# A nanobody at the tryptophan loop of a Rieske domain

A tryptophan, flanked by a proline and a histidine, marks one loop of the target, a Rieske domain-containing protein from Canalipalpata. Beside it lie strands bearing acidic and nonpolar side chains. The binder is a nanobody (VHH). Every structure and binding effect described here is predicted by computation, not measured.

Target sequence: MATEQWQHIGSEETLKTKPCNRLHAEDDKRYDLVLVYVRGQFYAMEAWCSHAGGPLFKGDIEDFNGRPHIQCPWHGYLFDAETGKNQLGIKQEMFPTKVENGQVYVQYRCALCTSPFPKS

Starting nanobody: QVQLQESGGGLVQPGGSLRLSCAASGRISSNNTWSWFRQAPGKEREFVAVAPSIDGLTFYADSVQGRFTVSRDDAKNTVYLQMNSLKPEDTAVYYCAIINVYSEGDFRKYWGQGTQVTVSS

Computed backbone of the complex, before any changes:
């Protein structure tokens, strides 16, 4: 946890074309993330809604109280795309991102990929 | 397929009230979530209210909290938005949406056509 590595995701040019990209976690799908592109920045958030486990990467980005939010496709809960906070007090954990030389990275415990990892 | 139709929009004076309705045709899932959105001219669509059917809580945008109330009539496959103490800034096209959850991996979102609400003196 204290020394999690930067995981390479892909090119900024490609990734910014969709507001949400599912990031598959190598170890287990429970650790999947959603990579969100809003207001010119990338943010990384837990993929599964903290309320009931709905897939946030399938949600729409909606304007809520003047800020971009992901709306969970199951119960409609809205999570601030930049902070992970929800108005009812639940939240999604956020993970550091960076862009270097046109490439996007997320600091995380395992490898991440926009495509599913091969099953063994 | 599910189709949604909003109704109840119109012209009202500031301080007035309107009740919007949104009826779904077709069979909807028992696990579903209704939402209301609105879009004023030249602005992005914004969230107004959500009413989930199971294990969820209703909540509202700050700008309408305390003035608008969302409610459901599941027997009629209808959601309502009671709008009280209306202000000129509430002027917008109002849209309903429903998310039908059929299973963990099978859910679909449908949108209505919109109904105009105009609040002016």
């Amino acid at each position: 946890m204290a020394t999690e590595q930067w995981q390479h995701i892909g090119s900024e040019e490609t990734l910014k074309t969709k507001p949400c990209n599912r990031l598959h976690a190598e170890d287990d799908k429970r650790y999947d993330l959603v990579l969100v592109y809003v207001r010119g920045q990338f943010y990384a958030m837990e993929a599964w809604c903290s309320h009931a486990g709905g897939p946030l990467f399938k949600g729409d980005i909606e304007d809520f109280n003047g800020r971009p939010h992901i709306q969970c496709p199951w119960h409609g809960y809205l999570f601030d795309a930049e902070t992970g906070k929800n108005q009812l007090g639940i939240k999604q954990e956020m993970f550091p991102t960076k862009v270097e030389n046109g490439q996007v990275y997320v600091q995380y415990r395992c490898a991440l990929c926009t495509s599913p990892f091969p099953k063994s | 397929q599910v189709q949604l139709q909003e109704s109840g929009g119109g012209l009202v004076q500031p301080g007035g009230s309107l009740r919007l309705s949104c009826a779904a045709s077709g069979r909807i899932s028992s696990n579903n979530t209704w939402s209301w959105f609105r879009q004023a001219p030249g602005k992005e669509r914004e969230f107004v209210a959500v009413a989930p059917s199971i294990d969820g809580l209703t909540f509202y945008a700050d700008s309408v909290q305390g003035r608008f109330t969302v409610s459901r009539d599941d027997a009629k496959n209808t959601v309502y938005l009671q709008m009280n103490s209306l202000k000129p800034e509430d002027t917008a096209v109002y849209y309903c949406a429903i998310i039908n959850v059929y299973s963990e991996g099978d859910f679909r979102k449908y949108w209505g056509q919109g109904t105009q609400v105009t609040v002016s003196s």

Residues are numbered sequentially along each chain, without an antibody numbering scheme. Edits are always in the binder. Each design is built on the current lead and compared with it, beginning with the starting nanobody, and its edits are kept only if it becomes the new lead.

## Around the target's Pro73 and His75

S35P/F59L/I99L/F107I is predicted to bind much more weakly. In the binder, Pro35 cannot make the hydrogen bond that Ser35 forms with the target's Gln71. Leu59 keeps the target's Phe64 and Leu78 but loses Tyr77 and Leu88, while Ile107 no longer reaches the target's Trp74. Leu99 still rests on the target's Pro73. With these edits made together, none can be singled out as the cause.

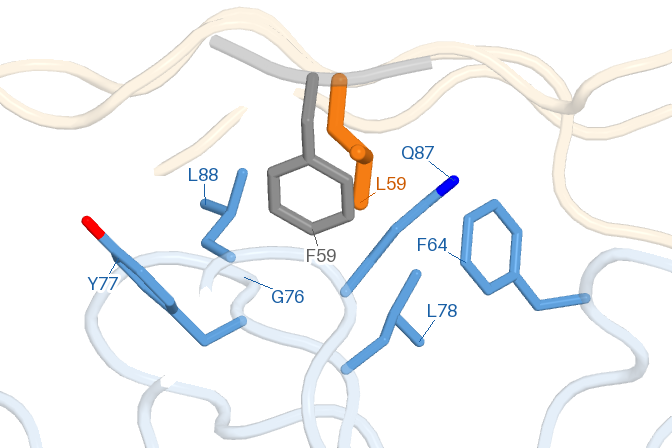
F59L near the target's Phe64, Tyr77, Leu78 and Leu88, with the old side chain gray, the new one orange and target residues blue. The close-ups each come from a single predicted structure, whose polar contacts are dashed; some don't hold up in repeat predictions, and the text doesn't count them.

I99E is predicted to be very harmful. The binder's Ile99, in CDR3, lies against the target's Pro73, and with glutamate there the complex cannot be modelled reliably. A plausible reason is that a carboxylate pays heavily for shedding water next to a nonpolar ring.

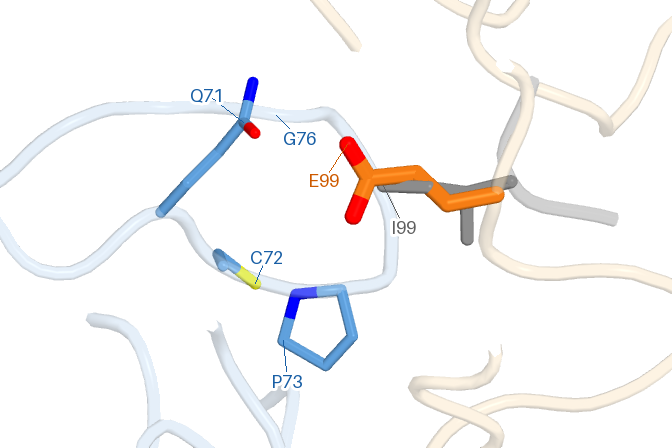
I99E laid onto the earlier design's pose, near the target's Gln71 and Pro73.

With T33G, the nanobody is predicted to bind more weakly. Its Thr33, in CDR1, hydrogen-bonds to the backbone of the target's Trp74 and leans on His75, whereas glycine only grazes them. New contacts from the binder's Asn31 and Pro52, to the target's His75 and Tyr77 respectively, apparently do not compensate.

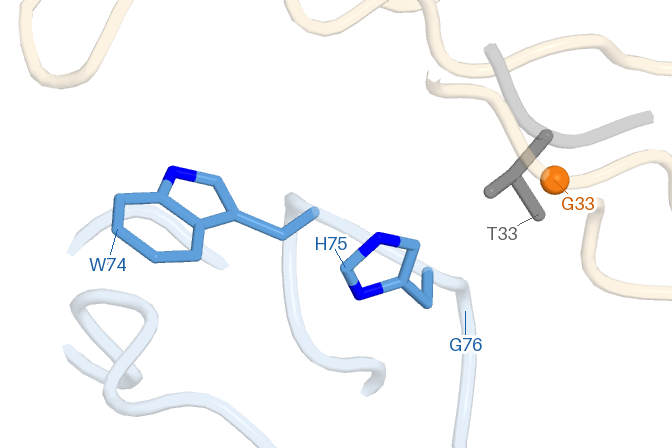
T33G beside the target's Trp74 and His75.

P52G is predicted to bind more tightly and becomes the current lead. The binder's Pro52, in CDR2, only brushes the target's His75, and glycine makes no lasting contact. Nearby, the binder's Thr33 gains a hydrogen bond to the His75 backbone, its Leu57 moves from the target's Leu88 to Tyr77, and its Phe59 leaves Tyr77. The benefit may be indirect, with a freer backbone letting neighbours settle.

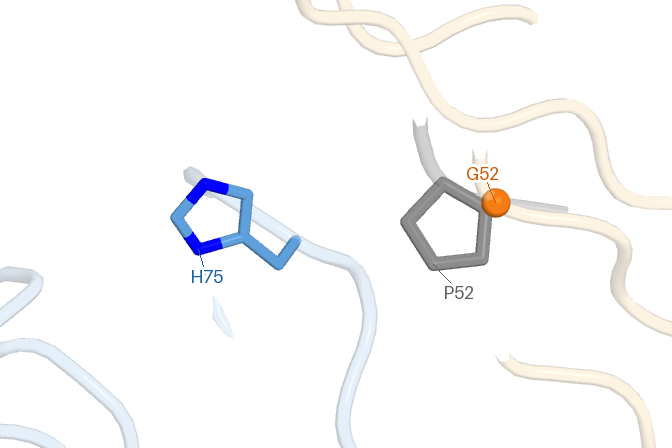
P52G near the target's His75.

## The Trp74 flank, the Phe64 patch and Gln71

Predicted binding is weaker with E104D. The binder's Glu104, in CDR3, lies along the target's Trp74, but aspartate, one carbon shorter, loses touch. The binder's Gly105 gains a backbone hydrogen bond to Trp74, yet its Ile99 slips off that residue, its Phe107 leaves the target's Pro55 and its Thr33 loses the bond to His75. Since the charge is unchanged, reach is the likely issue.

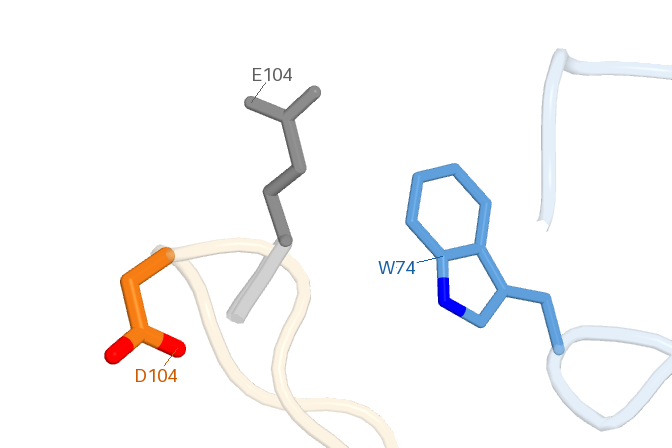
E104D beside the target's Trp74.

F59R is predicted to bind far more weakly. In the current lead, the binder's Phe59 in CDR2 covers the target's Phe64, Leu78, Gln87 and Leu88. Arginine hydrogen-bonds to the target's Asn86 and Gln87 but abandons both leucines, and the binder's Thr33 again loses its bond to His75. Polar bonds seem a poor exchange for covering this greasy patch.

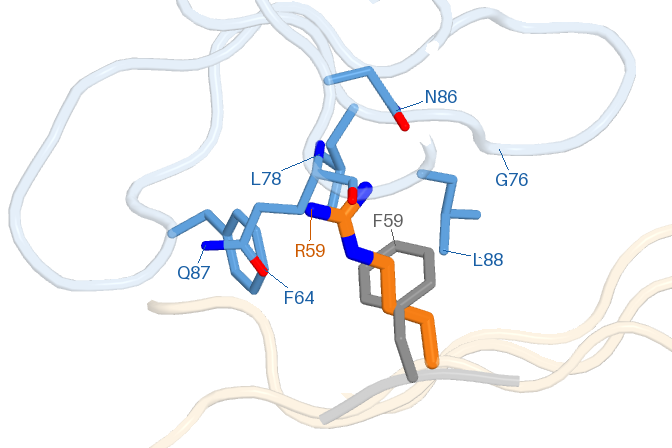
F59R among the target's Phe64, Leu78, Asn86, Gln87 and Leu88.

S35D, too, is predicted to be very harmful. The binder's Ser35 offers a small, neutral hydroxyl to the target's Gln71, and the aspartate variant finds no dependable placement. A larger, charged group probably fits badly in this spot.

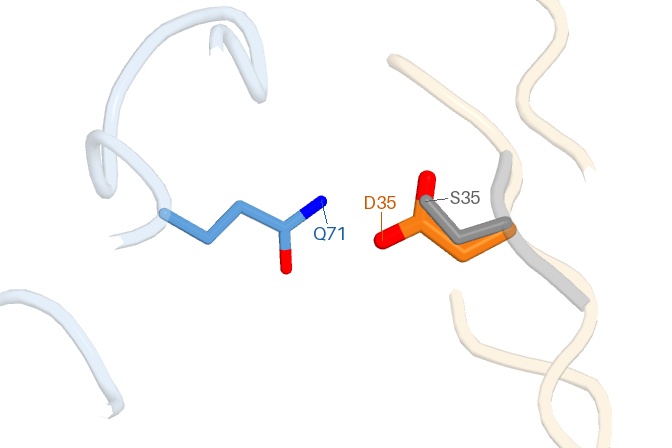
S35D laid onto the earlier design's pose, facing the target's Gln71.

E104R is predicted to be harmless, though no improvement, so the lead keeps Glu104. Arginine lies against the target's Trp74 as glutamate does. That a charge reversal is tolerated while aspartate is not suggests that the side chain's length matters more than its sign.

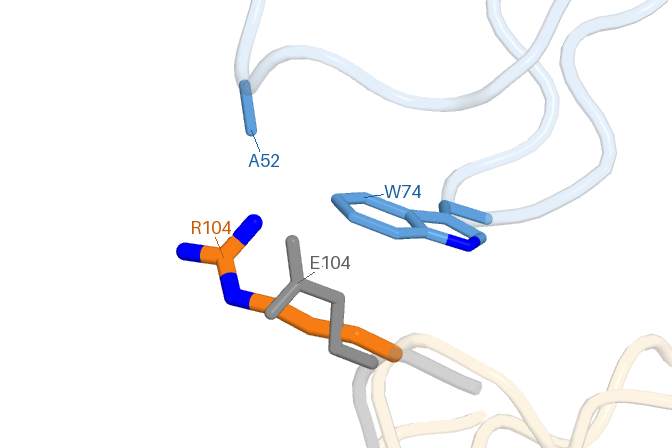
E104R with the target's Ala52 and Trp74.

The K109I design is predicted to bind much more weakly. The binder's Lys109, in CDR3, forms salt bridges with the target's Asp60 and Glu62 and a hydrogen bond with Gln71. Isoleucine can supply none of these, and the modelled complex becomes uncertain. This acidic corner appears to need a positive partner.

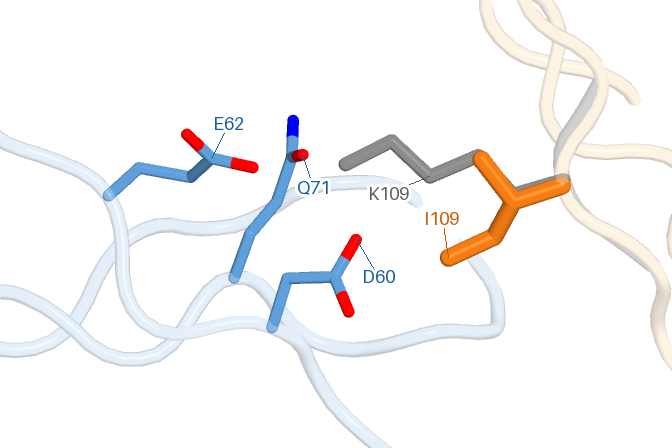
K109I laid onto the earlier design's pose, near the target's Asp60, Glu62 and Gln71.

## The target's histidines and the Gln71–Trp74 stretch

I99A leaves predicted binding about the same and is not kept. In the current lead, the binder's Ile99 sits against the target's Gln71 and Trp74, while alanine only skims Pro73 and Trp74. The binder's Thr33 also loses its bond to the target's His75. Neither that bond nor bulk at position 99 seems essential.

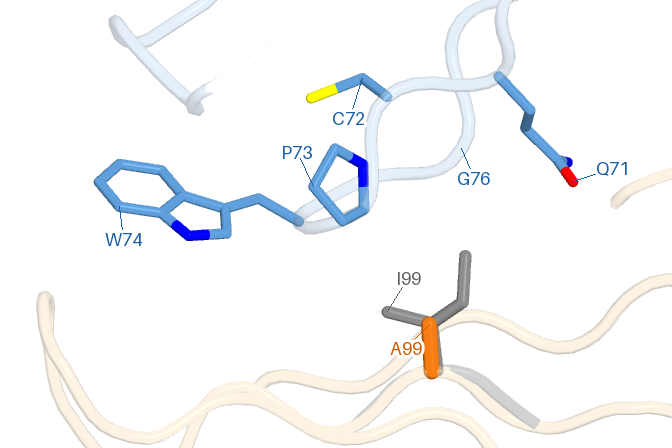
I99A near the target's Gln71, Pro73 and Trp74.

For D55P, the prediction is far weaker binding. The binder's Asp55, in CDR2, hydrogen-bonds to the target's His51 and Tyr77, and proline makes no persistent contact. Losing those bonds may matter, but proline also restricts the backbone and could reshape the loop.

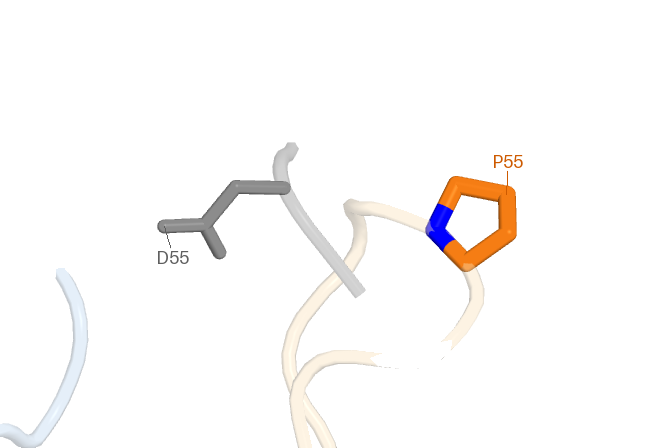
D55P with the old binder laid onto the new pose and no target residue close enough to draw.

I99T is predicted to be very harmful. Threonine touches the target's Pro73 in place of Gln71 and Trp74, and the hydrogen bond from the binder's Thr33 shifts from the His75 backbone to that of Trp74. These changes alone hardly explain so large a loss. With alanine tolerated and glutamate not, the likeliest reading is that position 99 dislikes polar groups.

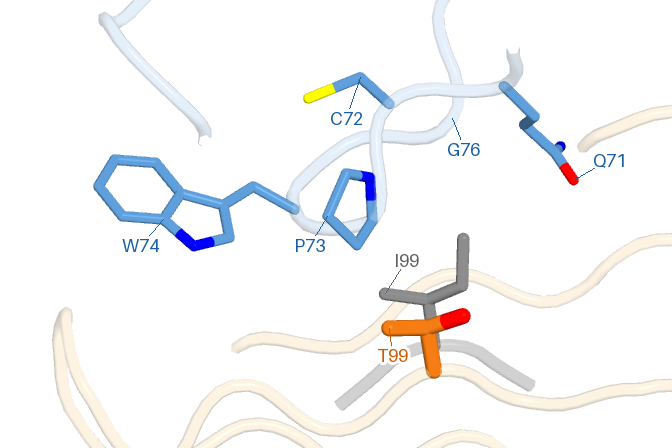
I99T near the target's Gln71, Pro73 and Trp74.

N31D is predicted to be helpful and joins P52G in the new lead. In CDR1, both the old asparagine and the new aspartate hydrogen-bond to the target's His75, while the binder's Thr33 loses its bond to that residue's backbone. No contact is added, but a carboxylate may accept a hydrogen bond from histidine more strongly than an amide does.

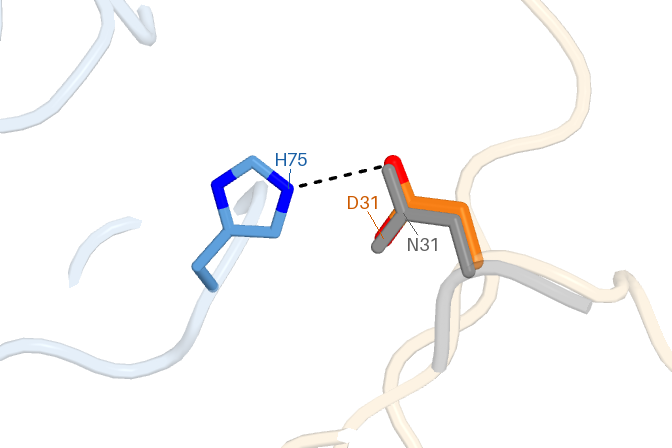
N31D beside the target's His75.

## CDR3 and the nonpolar surfaces

G105D is predicted to make no real difference, and the lead stays as it is. Neither glycine nor aspartate at this CDR3 position holds a contact with the target, so the new charge probably stays in water.

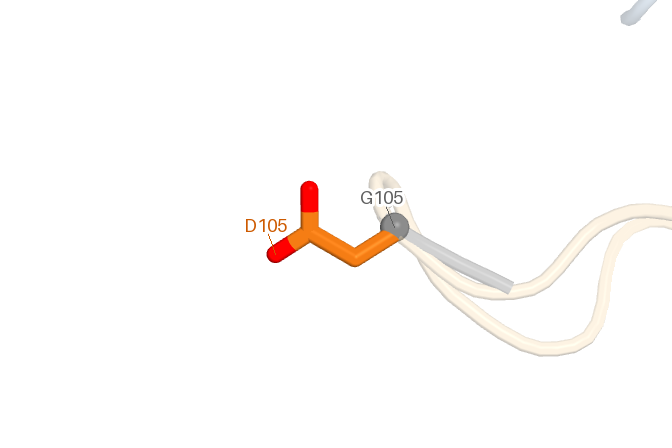
G105D, with no target residue close enough to draw.

R108S is predicted to bind more weakly. Neither side chain has a lasting hold on the target, but the surrounding CDR3 shifts. The binder's Glu104 leaves the target's Trp74 and its Phe107 leaves Pro55, while its Gly105 gains a backbone hydrogen bond to Trp74. A similar shift accompanies E104D, suggesting that Arg108 helps shape the loop in this lead.

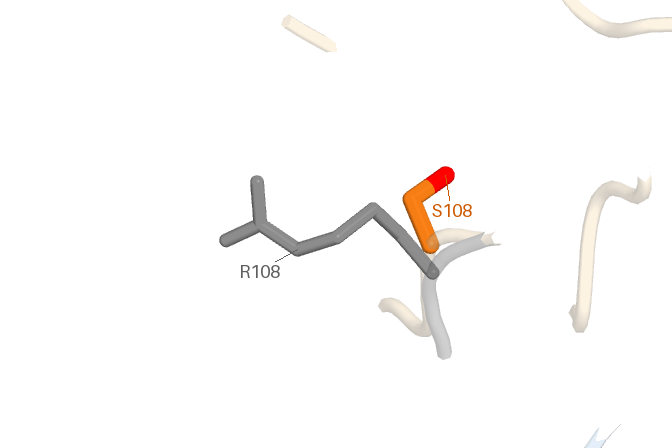
R108S, with no target residue close enough to draw.

I28L/F59V/N100V/R108S is predicted to bind more tightly, and the whole set passes into the current lead. The binder's positions 28, 100 and 108 stay out of regular contact with the target before and after. Val59 keeps the target's Phe64 and Leu88 but gives up Leu78 and Gln87, and the binder's Leu57 regains Leu88. The contacts do not readily explain the gain, and no single edit can claim it. R108S is predicted to be harmful alone, so its cost is either outweighed or absent in this company.

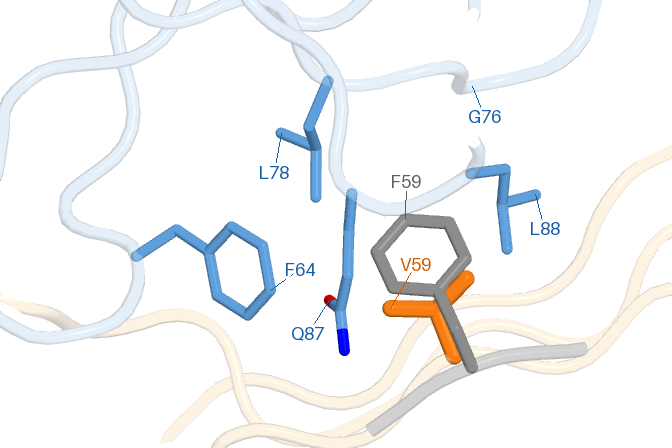
F59V near the target's Phe64, Leu78, Gln87 and Leu88.

L57F/V101L/E104Q/K109Y is predicted to bind far more weakly. In the lead, the binder's Leu57 meets the target's Tyr77 and Leu88, its Val101 and Glu104 meet Trp74, and its Lys109 pairs with Asp60 and Glu62. The variant has no trustworthy modelled arrangement. Losing the lysine is a reasonable suspect given K109I, but the other edits could contribute.

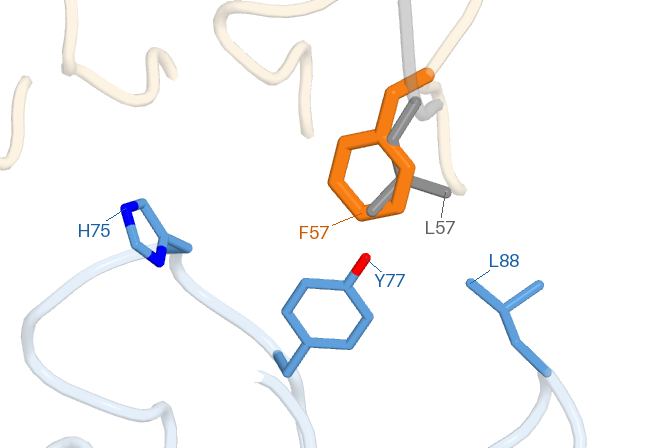
L57F laid onto the earlier design's pose, near the target's His75, Tyr77 and Leu88.

F107G is predicted to be harmful. The binder's Phe107, in CDR3, spans the target's Pro55, Lys58, Pro73 and Trp74, whereas glycine retains only a faint touch on Pro73. Removing the ring probably leaves this broad, largely nonpolar surface uncovered.

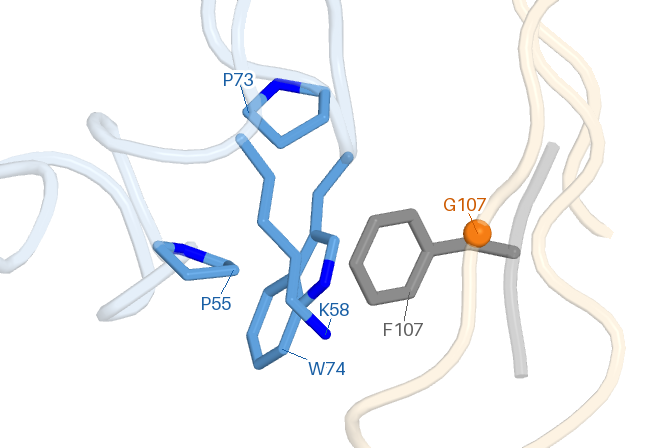
F107G among the target's Pro55, Lys58, Pro73 and Trp74.

## The interface as a whole

The best design carries I28L/N31D/P52G/F59V/N100V/R108S. It is predicted to bind much more tightly than the starting nanobody, and its interface is modelled with confidence.

Final nanobody: QVQLQESGGGLVQPGGSLRLSCAASGRLSSDNTWSWFRQAPGKEREFVAVAGSIDGLTVYADSVQGRFTVSRDDAKNTVYLQMNSLKPEDTAVYYCAIIVVYSEGDFSKYWGQGTQVTVSS

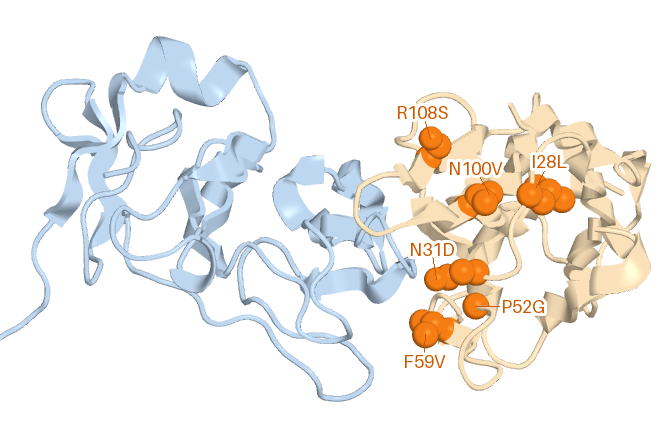
The final complex, with the target pale blue, the binder pale orange and side chains that differ from the start as orange spheres.

The binder's framework takes part too, though no design edits it. Its Arg45 forms a salt bridge with the target's Glu62, its Phe47 lies on Phe64 and Leu78 and makes a backbone hydrogen bond to Asp63, and its Asp62 bonds to Asn65. Its Glu44 and Glu46 sit close to the target's like-charged Asp63, a possible repulsion left untested.

The predictions favor a binder that covers the target's Pro73 and Trp74 with a large ring at 107, a nonpolar side chain at 99, even a small one, and a long side chain of either charge at 104. They favor lysine at 109 for the target's Asp60 and Glu62, serine at 35 for Gln71, and aspartate at 31 with threonine at 33 for His75. In CDR2 they favor glycine over proline at 52, and a nonpolar residue at 59 for the target's Phe64 and Leu88. They argue against polar groups at 99, aspartate at 35 or 104, arginine at 59, proline at 55, and stripping the side chain from 33 or 107 or the charge from 109.